# Side-chain changes in a minibinder against a putative pyridoxamine 5'-phosphate oxidase domain

An arginine projected from a loop at the binding site, alongside a stretch of hydrophobic and aromatic side chains. The target was a pyridoxamine 5'-phosphate oxidase putative domain-containing protein, possibly just one domain of it, and the binder had 78 residues in three helices. All structures here were modelled, so every effect on binding is a prediction, not a measurement.

Target sequence: MWFNPIMKGLIHSPLHGLVSKNVMSITYTGRKSGQVYTVPVNYVPDGNELLTVSLRGRTWWRNLRGGAPVTIRLQGRELKATAEVIEDGSAVATSLMALLKGAPGYARYLQVKPGPNGQPDFTDVCRAAHGRVIVRTRPVVEVANN

Starting binder: QEEEEEERALEQFESLFEIFILLAFLNPSAAPIVVNIMMDMFDEFAERNGGGRARRFFNEDDDTFELFQELEEFRRRQ

## 1. Positions 11, 12, 16 and 67

E11→D, Q12→W and L16→M in helix 1, with L67→I in helix 3, lost to the starting design in predicted binding. D11 kept the salt bridge to target R58, and W12 added packing on target V39 and P40. However, M16 left target F3, and I67 left target Y109 and Q111. These losses may have outweighed the gains.

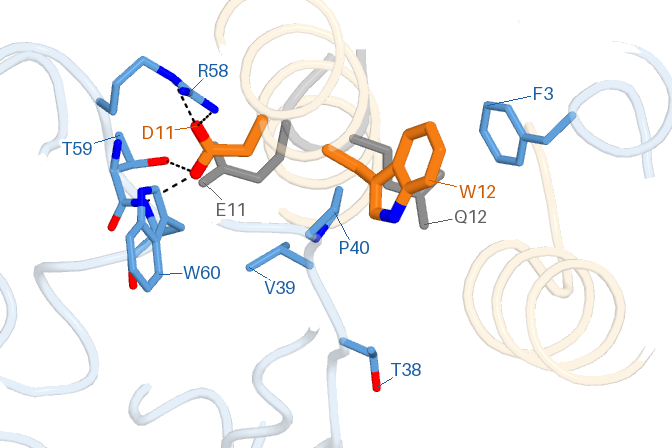
E11→D and Q12→W near target F3, P40 and R58, with old side chains gray, new ones orange and target residues blue. The close-ups each come from a single predicted structure, whose polar contacts are dashed; some don't hold up in repeat predictions, and the text doesn't count them.

## 2. Positions 11, 13, 15 and 67

The mutant with E11→R, F13→Y, S15→A and L67→F was a weaker predicted binder than the working design, still the starting sequence. Reversing the charge at position 11 removed the salt bridge to target R58, and A15 lacked the hydroxyl that had hydrogen-bonded to that arginine. Neither Y13 nor F67 kept a steady contact.

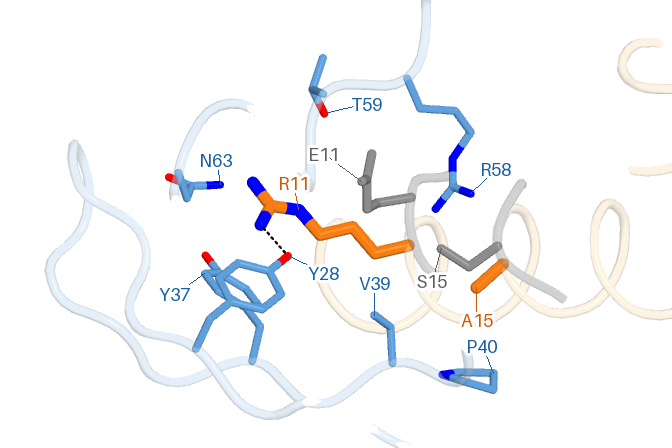
E11→R and S15→A near target Y28, Y37, P40 and R58.

## 3. Positions 18 and 45

Judged against the working design, E18→D with F45→I gave a modelled hold neither firmer nor looser, and neither change was kept. The shorter acid left target L55 but still paired with target R58, suggesting that charge mattered more than length. In helix 2, I45 gave up packing on target W2 at no evident net cost.

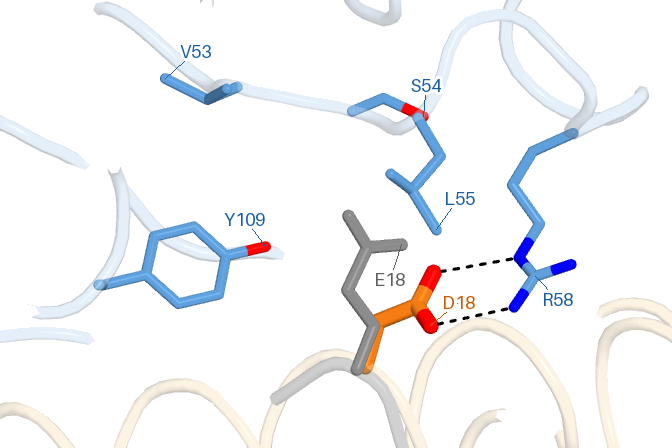
E18→D near target L55 and R58.

## 4. Positions 8, 14, 63 and 70

R8→Q, E14→L, D63→Q and E70→R together had the predicted advantage over the working design, and replaced it. Q8 still packed on target Y37, and L14 still lay against target R58, though without a salt bridge. The two other positions had previously only grazed the target. Loop residue Q63 now packed on target L55 and hydrogen-bonded to the target G131 backbone, while R70 in helix 3 bonded to target Q111 and the Y109 backbone. These longer hydrogen-bond donors plausibly extended the interface, despite R70 lying near target R132.

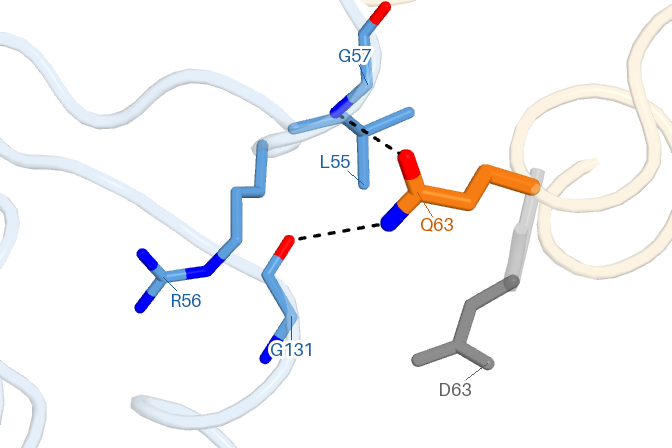
D63→Q near target L55 and G131, with the old binder laid onto the new pose.

## 5. Positions 18 and 25

The E18→R, F25→W mutant was expected to bind more weakly than the working design. R18 hydrogen-bonded to target Y109, but replaced a salt bridge with a positive charge beside target R58 and R132, which probably repelled it. W25 packed on target R108 and Y109, as F25 had.

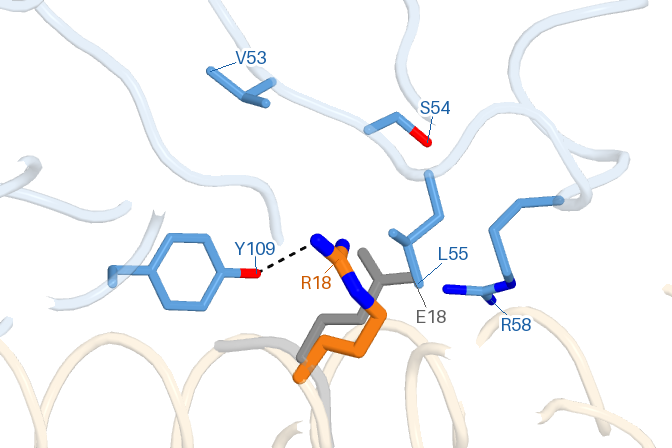
E18→R near target L55, R58 and Y109.

## 6. Positions 12 and 61

With Q12→E and D61→E, the modelled hold was firmer than the working design's, and both changes were carried forward. E12 stayed on target F3 and reached target M1, but lost a hydrogen bond to the target T38 backbone. Loop position 61 had no steady contact before or after. The contacts offered no clear explanation.

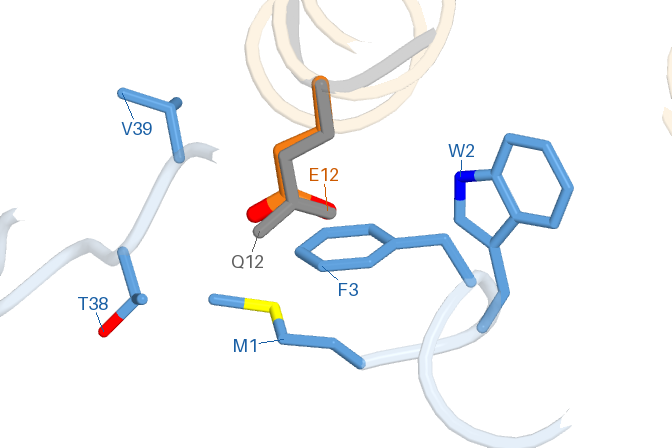
Q12→E near target M1, F3 and T38.

## 7. Positions 11 and 16

Between the E11→D, L16→T mutant and the working design, the predicted advantage went to the working design. D11 kept hydrogen bonds to target T59 and W60 but this time lost the salt bridge to target R58. The smaller, more polar T16 no longer reached target I6. Either shortening could have been responsible.

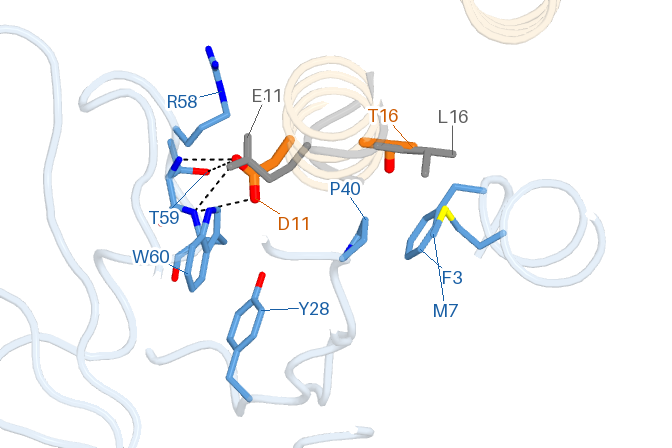
E11→D and L16→T near target F3, P40, R58 and T59.

## 8. Positions 18, 19, 25 and 41

The mutant combining E18→M, I19→W, F25→E and M41→E was a far weaker predicted binder than the working design. It could not be placed reliably on the target, so any explanation was tentative. It removed an acid paired with target R58 and put a bulky ring where I19 had fitted against target V23, V41 and N42. It also charged two hydrophobic side chains that had packed on target Y109 and W2.

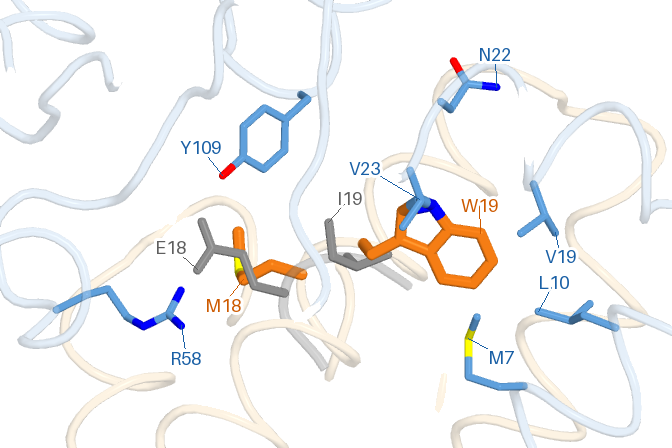
I19→W and E18→M near target V19, V23, R58 and Y109.

## 9. Positions 30 and 67

Relative to the working design, A30→P with L67→R loosened the computed hold. P30 in helix 2 gained packing on target L15. R67, however, abandoned the leucine's contacts with target L55 and Y109 and brought a like charge near target R132, the likelier source of the decline.

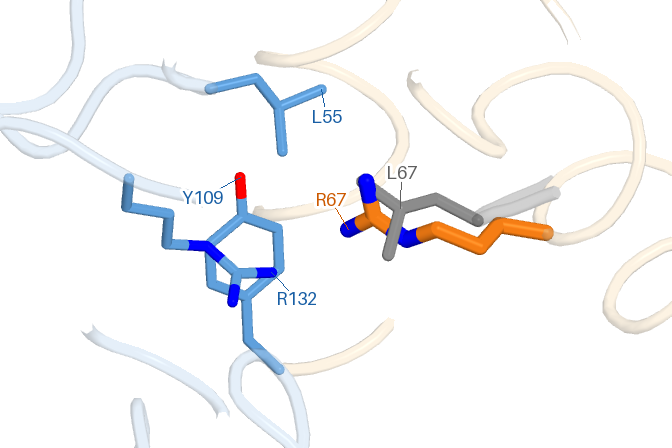
L67→R near target L55, Y109 and R132.

## 10. Positions 22, 25 and 34

L22→V, F25→I and V34→F left the predicted advantage with the working design. In helix 1, V22 still touched target Y106 and Y109 but fell short of N42, and I25 lost a backbone hydrogen bond to target R108. New packing of F34 on target L15 apparently did not compensate for these smaller, β-branched side chains.

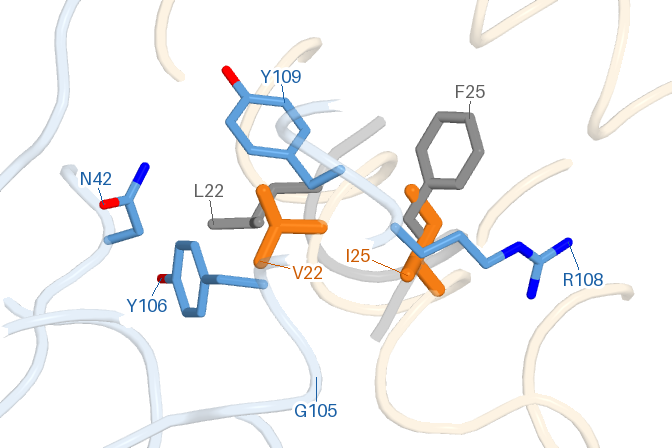
L22→V and F25→I near target N42, Y106, R108 and Y109.

## 11. Positions 11, 20, 27 and 70

The E11→D, F20→P, N27→D, R70→L mutant was predicted to bind far more weakly than the working design. D11 lost target W60, L70 lost target Q111, and loop residue D27 stayed on target L18. P20 still touched target I6 and L10, but proline lacks a backbone NH and may have distorted helix 1. Consistent with that, binder E12, F13 and L16 lost contacts with target W2 or F3.

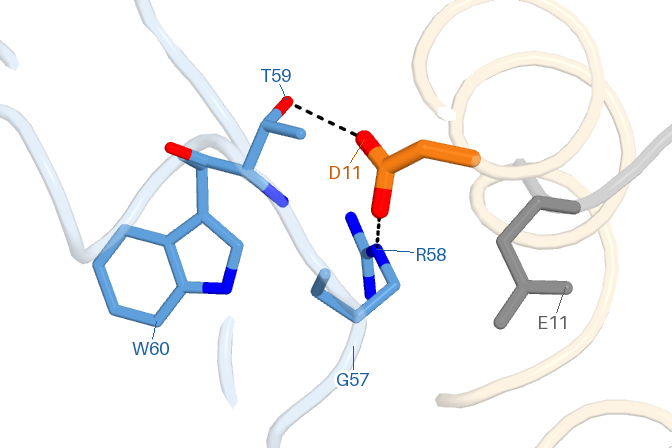
E11→D near target R58, T59 and W60, with the old binder laid onto the new pose.

## 12. Positions 23 and 41

Against the working design, L23→Y with M41→V had a looser modelled hold. The larger Y23 stayed on target L18 but exchanged target V23 for L15, while neighbouring binder residues lost contacts, suggesting a poorer fit. In helix 2, V41 kept target I6 but was apparently too short to reach W2.

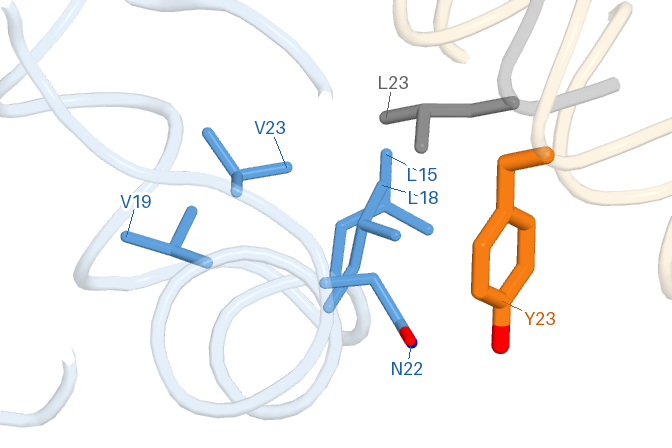
L23→Y near target L15, L18 and V23.

## 13. Positions 14, 26, 67 and 74

L14→Y, L26→F, L67→I and F74→L gave the working design a large predicted advantage. Y14 remained on target R58, and F26 added target L18 to the leucine's contacts. In helix 3, I67 lost target Y109 and L74 lost target R108. Poorer support from that helix may have contributed, though the contacts hardly explained so large a drop.

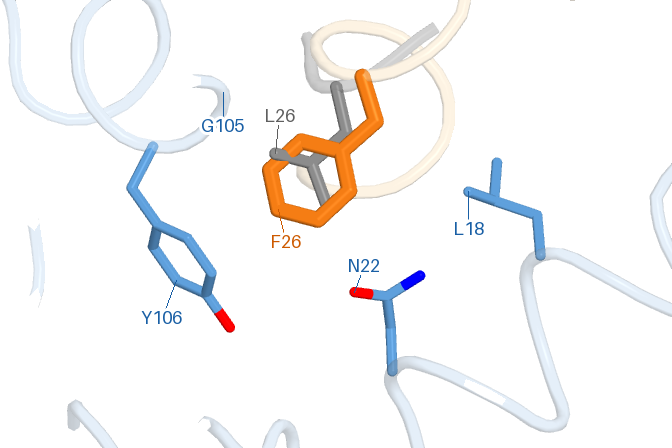
L26→F near target L18, N22, G105 and Y106.

## 14. Positions 11 and 22

The E11→Q, L22→N mutant was a weaker predicted binder than the working design. Neutral Q11 lost target R58 and W60, keeping only T59. The binder's new N22 hydrogen-bonded to target Y106 but left target N42. That bond seemingly could not replace a salt bridge and leucine's hydrophobic packing.

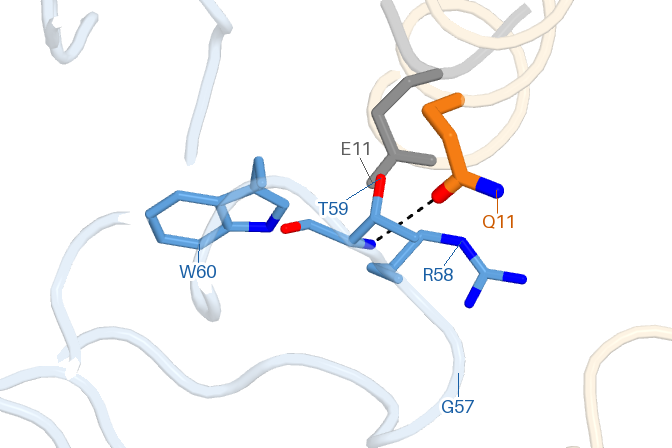
E11→Q near target R58, T59 and W60.

## 15. Positions 19, 26 and 37

Compared with the working design, I19→V, L26→R and I37→T firmed the computed hold, and all three were carried forward. V19 kept target V23 and V41 while exchanging N42 for P40. At the end of helix 1, R26 retained packing on target G105 and Y106 and added a hydrogen bond to target N22, a combination suited to arginine's long stem and polar tip. T37 in helix 2 settled against target L10. No single change could be credited.

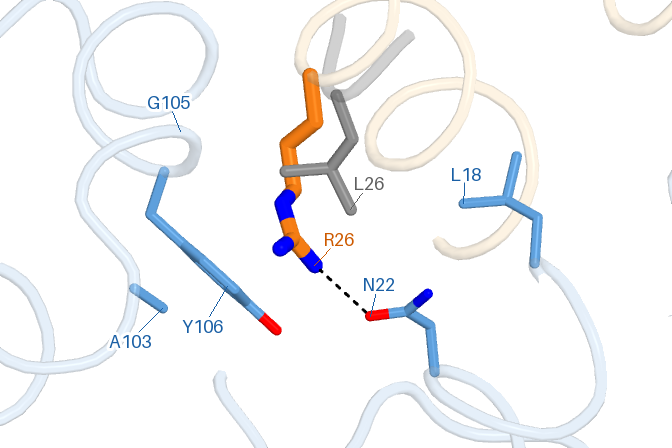
L26→R near target N22, G105 and Y106.

## 16. Positions 30, 33 and 41

A30→K, I33→E and M41→A, all in helix 2, fell far behind the working design in predicted binding. K30 and E33 both lay against target L15, a hydrophobic surface probably ill suited to their charges. A41, like the earlier valine, kept target I6 but lost W2.

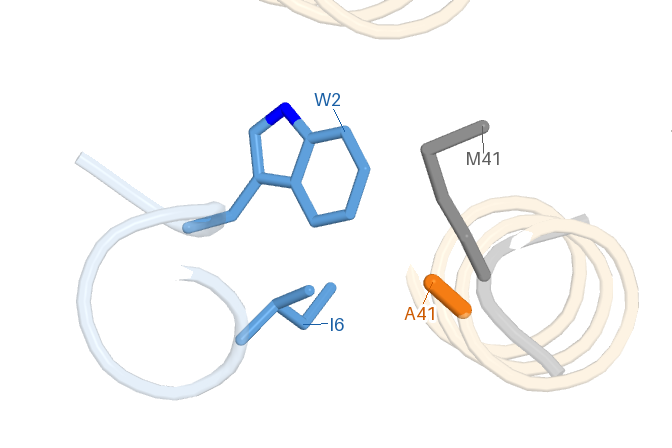
M41→A near target W2 and I6.

## 17. Positions 8, 15, 16 and 28

The Q8→G, S15→A, L16→M, P28→I mutant was expected to be a far weaker binder than the working design. G8 only brushed target Y37, and glycine may have destabilized helix 1. A15 again lost the hydrogen bond to target R58, and binder positions 11 and 14 lost backbone bonds to it. Added packing of M16 on target M7 and I28 on target R108 evidently did not offset this.

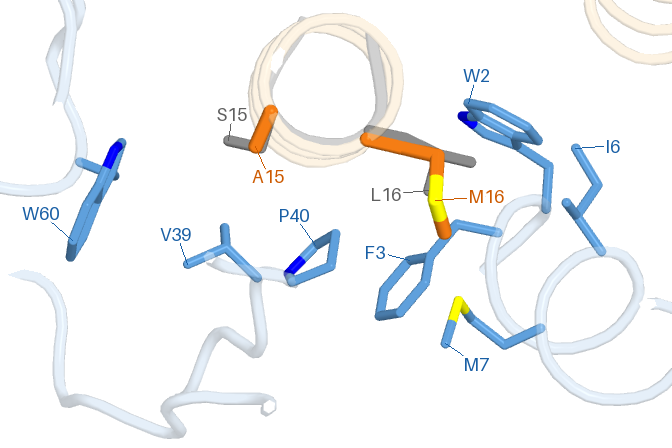
L16→M and S15→A near target F3, M7, V39 and P40.

## What the target wanted

The best design was mutant 15, which also carried the changes from mutants 4 and 6. It had a confidently modelled interface and far better predicted binding than the start.

Final binder: QEEEEEEQALEEFLSLFEVFILLAFRNPSAAPIVVNTMMDMFDEFAERNGGGRARRFFNEEDQTFELFQRLEEFRRRQ

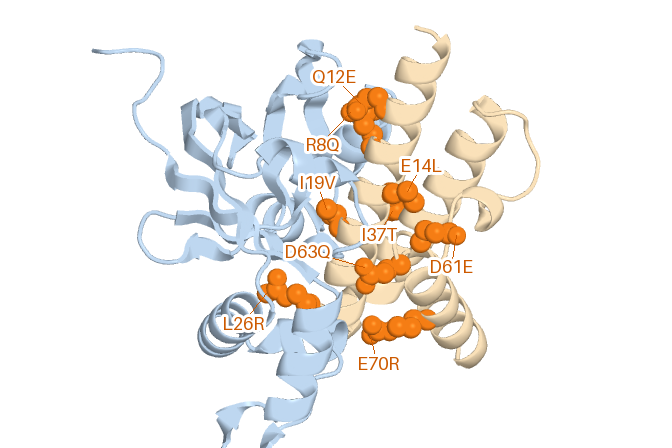
The final complex, with the target pale blue, the binder pale orange and side chains that differ from the start as orange spheres.

Because changes came in groups, preferences at single positions remained inferences. The predictions favored surrounding target R58 with binder E11, the S15 hydroxyl and an acid at position 18. Along helix 1, they favored L16, a compact hydrophobic residue at 19, F20, L22, L23 and F25, covering the target from F3 to Y109. In helix 2, they favored M41, long enough to reach target W2, and uncharged residues facing target L15. At the edges, they favored L67 on target L55 and Y109, with long hydrogen-bond donors at 26, 63 and 70.

The predictions disfavored mutants with arginine at 11, 18 or 67, shortened side chains at 16, 22 or 41, bulky rings at 19 or 23, or proline or glycine within helix 1.